# Side-chain swaps in an antibody Fv against a polyketide cyclase

Target, a polyketide cyclase from Actinomycetota: MDRCISAFVTIVTAVALAEMPGDARKEDRNMVETAGTTSIDIKVSSDAVYAILTDLTRISELSPECYKAEWEDDSAGPAVGATFRGYNQNGGQKWDMGCVVVAADPGKEWAFEVPADDGRGTTWRYEIESTDNGCRVTESFDAPILDGEFFQKMNRHKLLLENIDRTLLNLKAVAEA

Starting Fv: VH: EVQLVESGGGLVQPKGSLKLSCAASGFTFSIYFMNWVRQAPGKGLEWVARILRKKYDYVTYYADSVKDRFTISRDDSQSMLYLQMNNLKTEDTAMYYCVRGSFFYWGQGTSVTVSS VL: DIQMTQSPASLSASVGETVTITCRASGNINYLLAWFQQKQGKSPQLLVYNANYLEDGVPSRFSGSGSGTQYSLKINSLQPEDFGSYYCQHGFSARATFGGGTKLEIK

This is the structural model for those sequences.
Amino acid sequence: MDRCISAFVTIVTAVALAEMPGDARKEDRNMVETAGTTSIDIKVSSDAVYAILTDLTRISELSPECYKAEWEDDSAGPAVGATFRGYNQNGGQKWDMGCVVVAADPGKEWAFEVPADDGRGTTWRYEIESTDNGCRVTESFDAPILDGEFFQKMNRHKLLLENIDRTLLNLKAVAEA
Amino acid sequence: EVQLVESGGGLVQPKGSLKLSCAASGFTFSIYFMNWVRQAPGKGLEWVARILRKKYDYVTYYADSVKDRFTISRDDSQSMLYLQMNNLKTEDTAMYYCVRGSFFYWGQGTSVTVSS
Amino acid sequence: DIQMTQSPASLSASVGETVTITCRASGNINYLLAWFQQKQGKSPQLLVYNANYLEDGVPSRFSGSGSGTQYSLKINSLQPEDFGSYYCQHGFSARATFGGGTKLEIK
Repeated sequence: MDRCISAFVTIVTAVALAEMPGDARKEDRNMVETAGTTSIDIKVSSDAVYAILTDLTRISELSPECYKAEWEDDSAGPAVGATFRGYNQNGGQKWDMGCVVVAADPGKEWAFEVPADDGRGTTWRYEIESTDNGCRVTESFDAPILDGEFFQKMNRHKLLLENIDRTLLNLKAVAEA
Repeated sequence: EVQLVESGGGLVQPKGSLKLSCAASGFTFSIYFMNWVRQAPGKGLEWVARILRKKYDYVTYYADSVKDRFTISRDDSQSMLYLQMNNLKTEDTAMYYCVRGSFFYWGQGTSVTVSS
Repeated sequence: DIQMTQSPASLSASVGETVTITCRASGNINYLLAWFQQKQGKSPQLLVYNANYLEDGVPSRFSGSGSGTQYSLKINSLQPEDFGSYYCQHGFSARATFGGGTKLEIK
């Protein structure tokens, strides 16, 4: 399985300057980061984008790793404190994680957390800002419980940066269709 | 080359105190979590304490066996990790290892003997 | 807190044999498990991380497997240098936890 030879990554370089704080060009600090962010402009309303992001039946259209997500225990959908389970795969490994919604502000913010013992779980966040021509969506992750050394060994930081870029590109394609 | 060099071990009486140090080099110390792990003679590995980095407010965690007696701390400007051990007990007798973040790099250890 | 139960506690085997060491976690750890080798008088050395990724320089006769709560380290075709103690470890929660260890001795 030697893939990736057709990776035309040159398209992204001009856009990543301000949004890649700690990418591989940063010597040692980029190698151990456990957080990342990226943004995209989408030519539909912020409310329409929010509706897509919070519809868990559509997660496989957006996420490279999460192939299914479903609300748990009769949770009332996208509301703070609601729980859902995400089912993920990568590299022959499949895992599932419980998630708790920590922000659900229609047209503005959608965020959830994979809980940890001390409340420092990995957070995934979408921030949506209305613009003259639609909206700007920023996706970010922060994994404070995982040391950056683990991220380096797994090449996880680069993978997650690519995954959030792909997720936003997929969101744009779905929303603007 | 990543290096972790522990020091400060020795012989100490029960109820005494000892402070261990770990000098780090070959990497940017301030951006890693750090741990102490110990191993009593002939026994298995026991995690002792963890300290997070400045981004996470240097939060600390302790094994129940040492909580309230041991204090982990760090000095990012000197690339040093510390373990202050108070009210020592004979069961604290062990080799103490300085261990980086996700346990990929270990020091050679410093020996602590608590004996009356 | 996740507890790690490692078995067997000791194991005797001959050069050339294949052995398997197991760890059970008290809850799902989603592949977040490492294996370490410790030779007498030395600090532990990483063998396997994230359940089945081999650390650089570790011979391919070592392999890790498992998912959920059950994980294994397999050593094919044992060599004289493989005898020593082995530990599994989960360190991706607030606190880290080691298994009790397995002493692998020459028969």

In the starting model, VL lies against the target's strand around Q93 and the helix bearing F150, K153 and M154. VH reaches that helix at E149 and also meets target V32 to T34 and D142 to D147. Binder residues are marked VH or VL and numbered sequentially along each chain.

All structures and binding changes here are computed, and none has been checked by measurement. Each mutant is compared with the parent sequence, the best design up to that point.

## VL Y31→M

VL Y31, in CDR-L1, rests against target Q93 and K94 and hydrogen-bonds to the K94 backbone. The model suggests that methionine lowers affinity, so the swap is dropped. M31 only grazes Q93, and its flexible chain is probably a poorer cover for this strand than a ring.

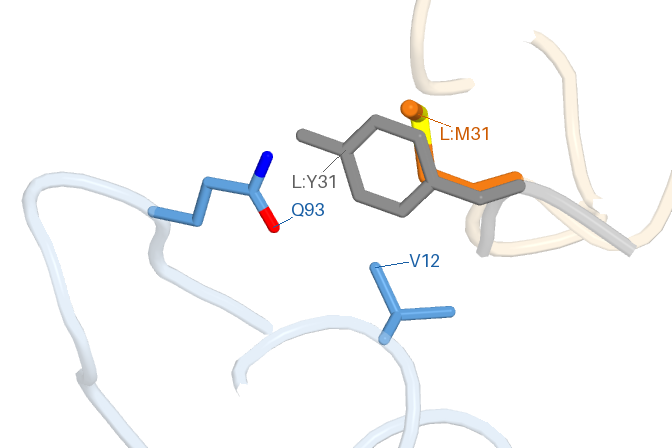
VL Y31→M near target V12 and Q93, with the old binder laid onto the new pose, the old side chain gray, the new one orange and target residues blue. Here and below, any dashes link polar atoms that lie close in one sampled model; only those that persist from model to model count as bonds in the text.

## VL F92→Y

VL F92, in CDR-L3, lies against target F150. With tyrosine here, the Fv is expected to bind about as tightly as the parent sequence, which stays. The pose shifts, Y92 finds no lasting partner, and VH Y32 leaves target E149. The original ring contact appears dispensable.

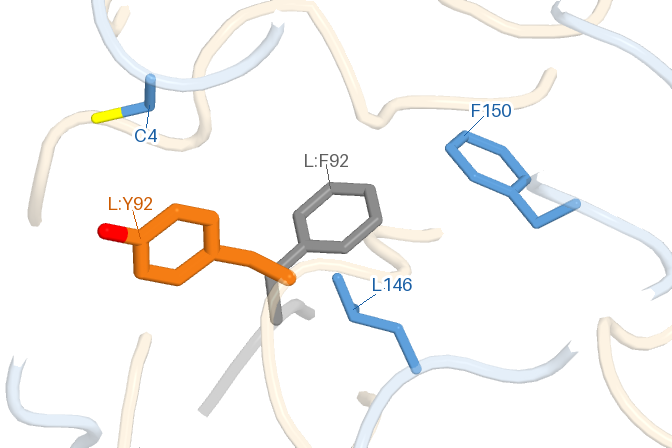
VL F92→Y with target C4, L146 and F150.

## VL N52→D

VL N52, in CDR-L2, hydrogen-bonds to target Q93. Aspartate is predicted to make no real difference and is not kept. D52 loses that partner, and VL N30 and Y31 lose their bonds to the target backbone. VH S102 gains a hydrogen bond and packing with target E149, which may compensate.

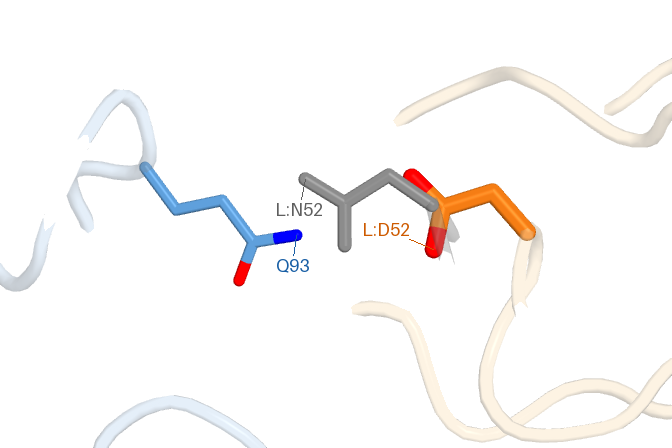
VL N52→D beside target Q93.

## VH F33→N / VL Y31→F / VL L32→Y

VH F33, in CDR-H1, sits against target I145 and D147. In CDR-L1, VL Y31 contacts target Q93 and K94, and VL L32 meets target F150. This mutant is modelled to bind more tightly and becomes the parent sequence.

In a shifted pose, VH N33 hydrogen-bonds to the backbone of target P144 and I145. VL Y32 spans target L146 and F150, while VL F31 only brushes Q93. VH L52 settles against target I145, VH R53 bonds to target T34 and the P144 backbone, and VL N52 releases Q93. A small amide suits exposed loop backbone, and a ring can cover more hydrophobic surface than leucine, but no swap can be credited alone.

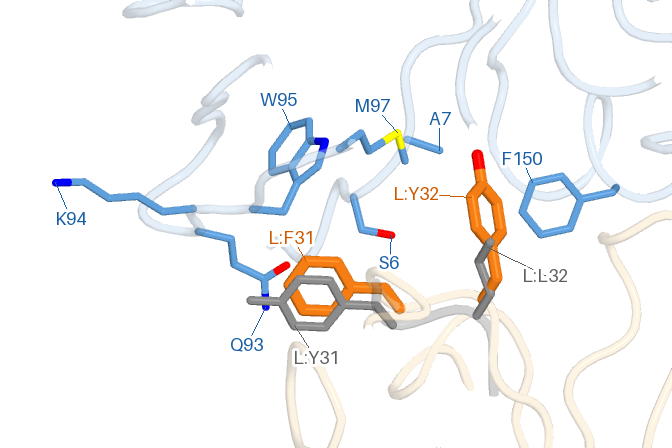
VL Y31→F/L32→Y with target Q93, K94, W95, M97 and F150.

## VH R53→N

VH R53, in CDR-H2, hydrogen-bonds to target T34 and the P144 backbone. Asparagine seems to hurt predicted binding badly and is discarded. N53 holds no contact, the pose moves, and packing is lost between VH L52 and target I145, VH Y61 and target R120, and VL Y32 and target F150. Arginine's reach and multiple donors probably let it tie two target segments together.

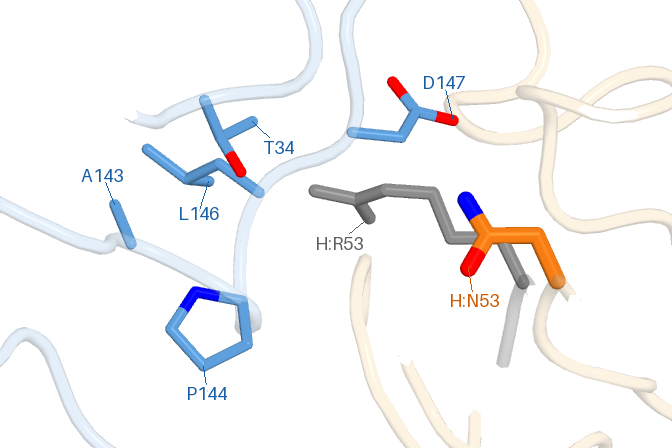
VH R53→N with target T34, A143, P144 and D147.

## VL Y53→W

VL Y53, in CDR-L2, leans on target M154. The computed interface with tryptophan is about as good as before, so tyrosine stays. W53 meets the same methionine, and VH R53 adds a bond to the target's L146 backbone. Either ring apparently covers M154 adequately.

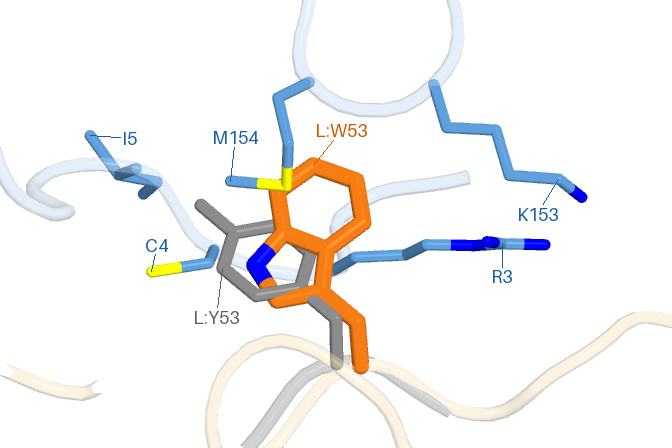
VL Y53→W with target R3, C4, K153 and M154.

## VL E55→Q

VL E55, in CDR-L2, forms a salt bridge with target K153. The model suggests that glutamine leaves affinity far lower, and the swap is rejected. The mutant cannot be placed reliably on the target. Glutamine keeps glutamate's size but removes its charge, which points to the ion pair as an anchor.

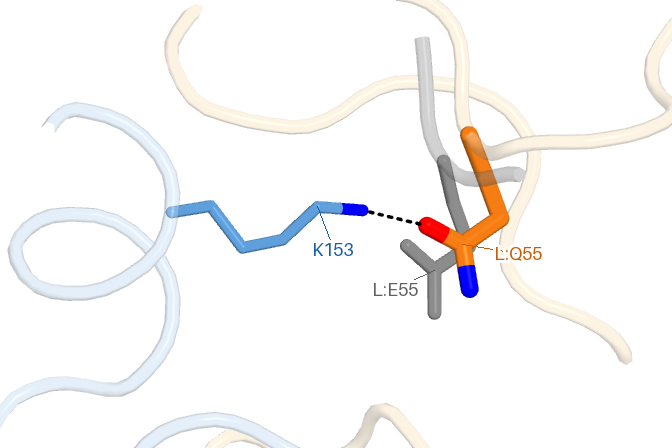
VL E55→Q beside target K153.

## VH G101→S

VH G101, in CDR-H3, just reaches target D147. Following the swap to serine, the Fv is expected to bind less tightly, so glycine remains. S101 packs against D147 and hydrogen-bonds to it, but VL N28 loses its bond to the target's D96 backbone and VL N30 leaves target M97. Making room for a side chain here may cost contacts across the interface.

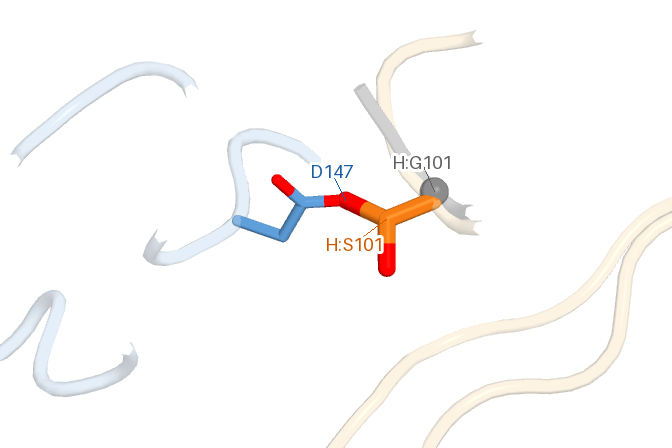
VH G101→S beside target D147.

## VH Y56→F

VH Y56, in CDR-H2, hydrogen-bonds to target D142 and lies against D142 and P144. Phenylalanine is a large predicted regression and is not carried forward. No dependable pose emerges. Only the hydroxyl is removed, so its bond to the carboxylate is probably essential to seating this ring.

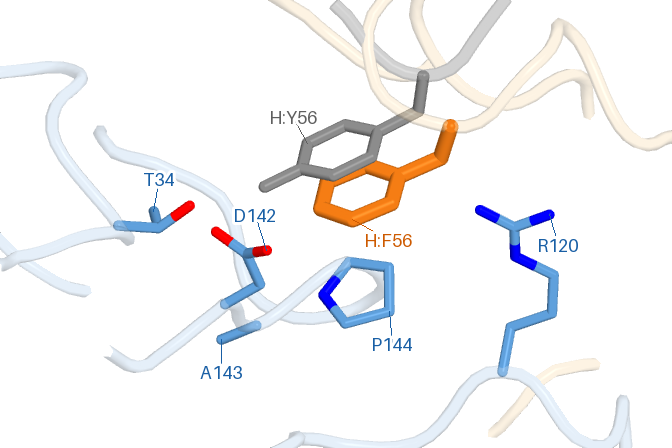
VH Y56→F with target T34, R120, D142 and P144.

## VH N33→F / VH R53→K / VL F92→Y

VH N33 bonds to the backbone of target P144 and I145, VH R53 bridges target T34 and P144, and VL F92 now touches target L146 and F150. This mutant is modelled to bind far less tightly than the parent sequence and is dropped.

VH F33 retains only packing with target I145, VH K53 skims target V32, and VL Y92 skims target M97. VH L52, Y56 and Y61 each lose packing, although VH V59 gains some with target R120. The missing hydrogen bonds to the target loop are a plausible cause, since lysine keeps arginine's charge without reproducing its contacts. The three effects cannot be separated.

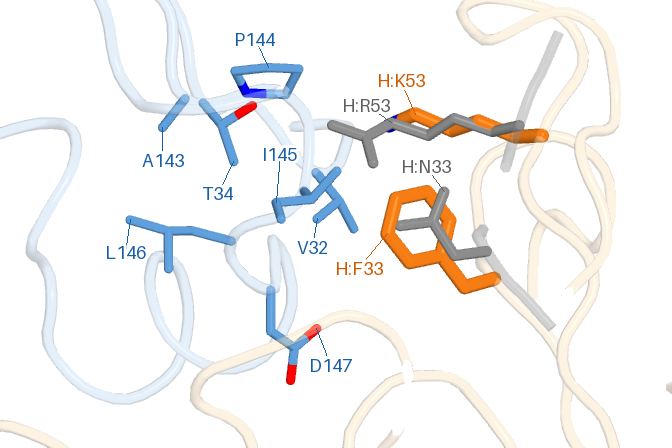
VH N33→F/R53→K with target V32, T34, P144 and I145.

## VH R53→H / VL F31→T / VL G91→V

VH R53 links target T34 and P144, while VL F31 lightly touches target Q93 and VL G91 lightly touches target I145. Together the swaps seem to hurt predicted binding severely, and none is kept. With the pose uncertain, new contacts cannot be read. Losing arginine fits the earlier results, though removing the VL ring or crowding the glycine site could contribute.

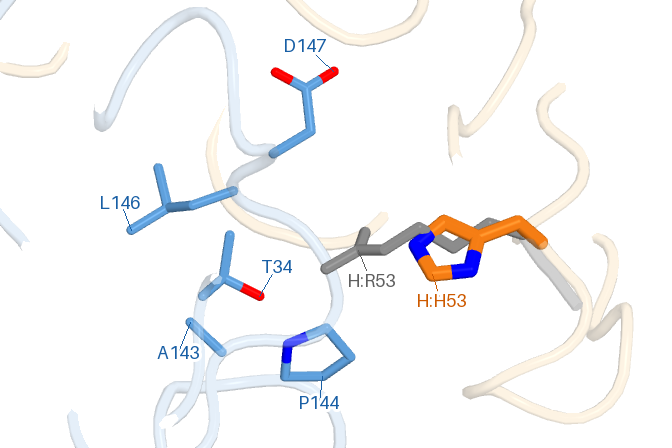
VH R53→H laid onto the earlier design's pose, with target T34, A143, P144 and D147.

## VH Y58→S / VL F92→G / VL S93→Y

VH Y58, in CDR-H2, has no regular target partner. In CDR-L3, VL F92 contacts target L146 and F150, and VL S93 grazes target D117 and I145. The computed interface improves, making this mutant the parent sequence.

VH S58 remains out of contact, and VL G92 only brushes target I145 and L146. VL Y93 lies against target D117, which also gains a salt bridge from VL R95. Moving the ring along by one position may fit CDR-L3 better to this target loop, though the swaps are only tested together.

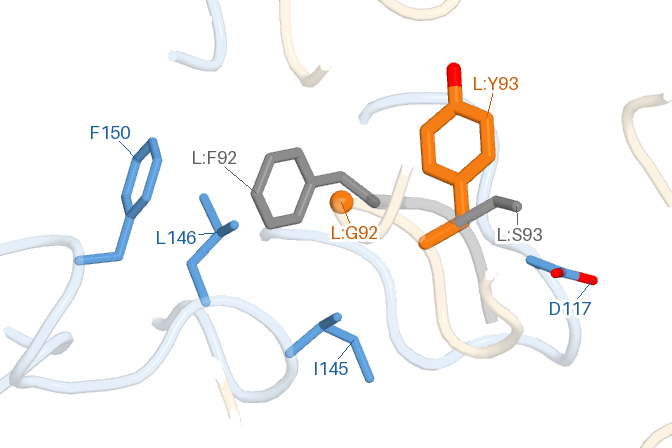
VL F92→G/S93→Y with target D117, I145, L146 and F150.

## VL N30→I

In the current parent sequence, VL N30 of CDR-L1 touches target M97 and bonds through its own backbone to target R3. The model suggests that isoleucine raises affinity, and the swap is carried forward.

I30 keeps the M97 contact without the R3 bond, and VL Y93 gains packing with target P115. VH Y61 leaves target D118, VH S102 loses a backbone bond to target D147, and the acidic VL D1 now lies near target D118 instead of D117. A hydrophobic side chain probably suits methionine better than an amide does.

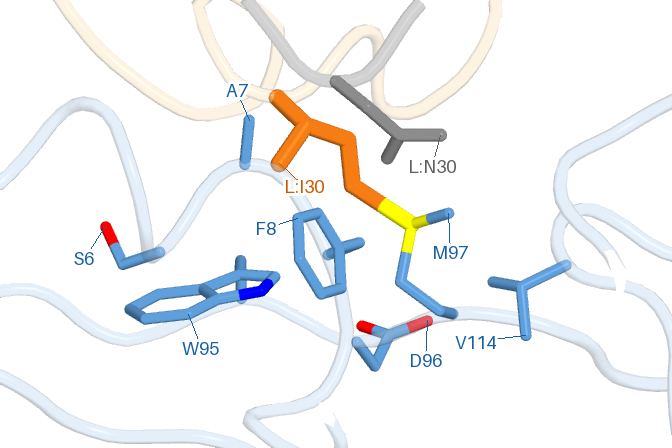
VL N30→I with target F8, W95, M97 and V114.

## VH G101→A / VL Y49→F / VL N52→L

VH G101 is in slight contact with target D147, framework residue VL Y49 rests on target K153 and M154, and VL N52 just reaches target M1. With these swaps the Fv is expected to bind far less tightly, so the parent sequence stands. No trustworthy pose is available to explain the loss. The earlier serine result makes VH position 101 a suspect, but either VL swap could matter.

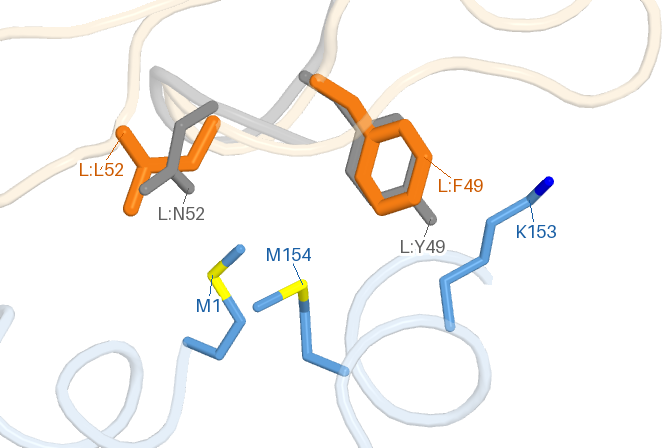
VL Y49→F/N52→L laid onto the earlier design's pose, with target M1, K153 and M154.

## VL A96→V

VL A96, in CDR-L3, makes no sustained target contact. Valine brings essentially no predicted change and is not adopted. V96 is also out of contact, so its extra bulk presumably has nothing to engage. VL D1 moves away from the like-charged target D118, without evident benefit.

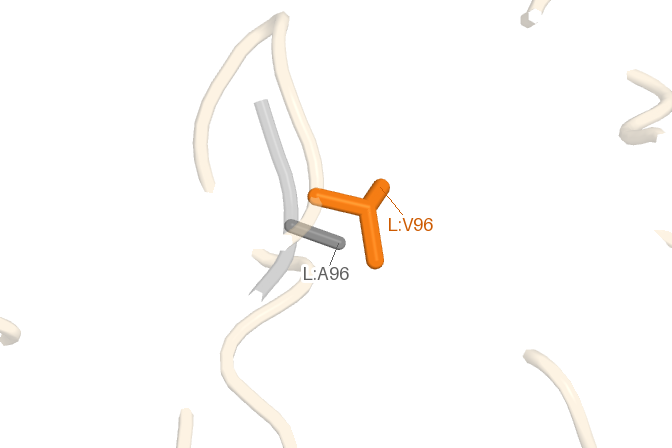
VL A96→V, with no target residue close enough to be drawn.

## VL I30→V / VL D56→E / VL R95→K

VL I30 sits against target M97, while VL D56 grazes target K153 and VL R95 now only grazes target D118. This mutant is modelled to bind about as tightly as the parent sequence, which is retained. VL V30 meets target W95 and M97, and VL E56 and K95 have no stable partners. The swaps probably preserve the hydrophobic contact while giving up only marginal ones.

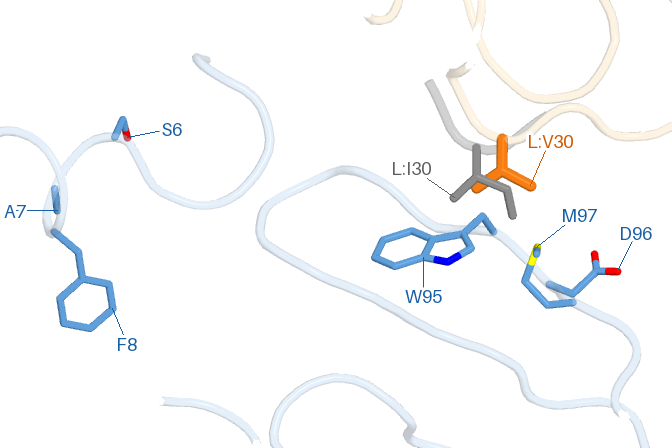
VL I30→V with target F8, W95, D96 and M97.

## VH Y32→V

VH Y32, in CDR-H1, hydrogen-bonds to target E27. Valine seems to do little to predicted binding, so tyrosine stays. V32 only skims target D147, and VL D1 again moves away from target D118. The bond to E27 appears expendable.

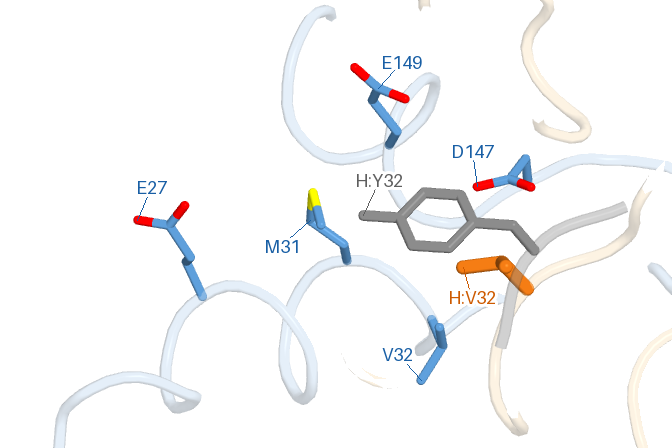
VH Y32→V with target E27, M31, D147 and E149.

## What the predictions favor

The best design carries VH F33→N/Y58→S and VL N30→I/Y31→F/L32→Y/F92→G/S93→Y. Its predicted binding is far better than the starting Fv's, with moderate confidence in the modelled interface.

Final Fv: VH: EVQLVESGGGLVQPKGSLKLSCAASGFTFSIYNMNWVRQAPGKGLEWVARILRKKYDSVTYYADSVKDRFTISRDDSQSMLYLQMNNLKTEDTAMYYCVRGSFFYWGQGTSVTVSS VL: DIQMTQSPASLSASVGETVTITCRASGNIIFYLAWFQQKQGKSPQLLVYNANYLEDGVPSRFSGSGSGTQYSLKINSLQPEDFGSYYCQHGGYARATFGGGTKLEIK

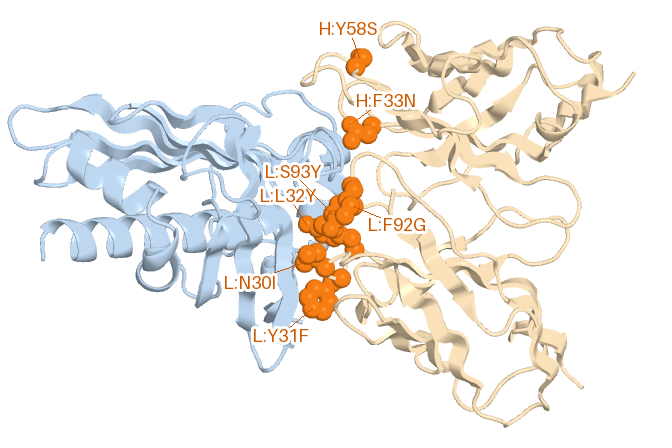
The final complex, with the target pale blue, the binder pale orange and side chains that differ from the start as orange spheres.

The predictions favor three polar anchors: arginine at VH 53 bridging target T34 and the backbone around P144, tyrosine at VH 56 offering its hydroxyl to target D142, and glutamate at VL 55 pairing with target K153. VH N33 adds bonds to the target's P144 and I145 backbone, though its contribution is never isolated.

Around these, the models favor a branched hydrophobic residue at VL 30 against target M97, and either tyrosine or tryptophan at VL 53 against target M154. Rings at VL 32, over target L146 and F150, and VL 93, by target P115, are supported only as parts of combined swaps.

The changes to avoid are replacing VH R53, removing the VH Y56 hydroxyl, neutralizing VL E55 and adding a side chain at VH G101, even one that gains a hydrogen bond. Methionine at VL 31 is also disfavored. VH 32 and VL 96 appear more forgiving, with valine predicted to be neutral at each.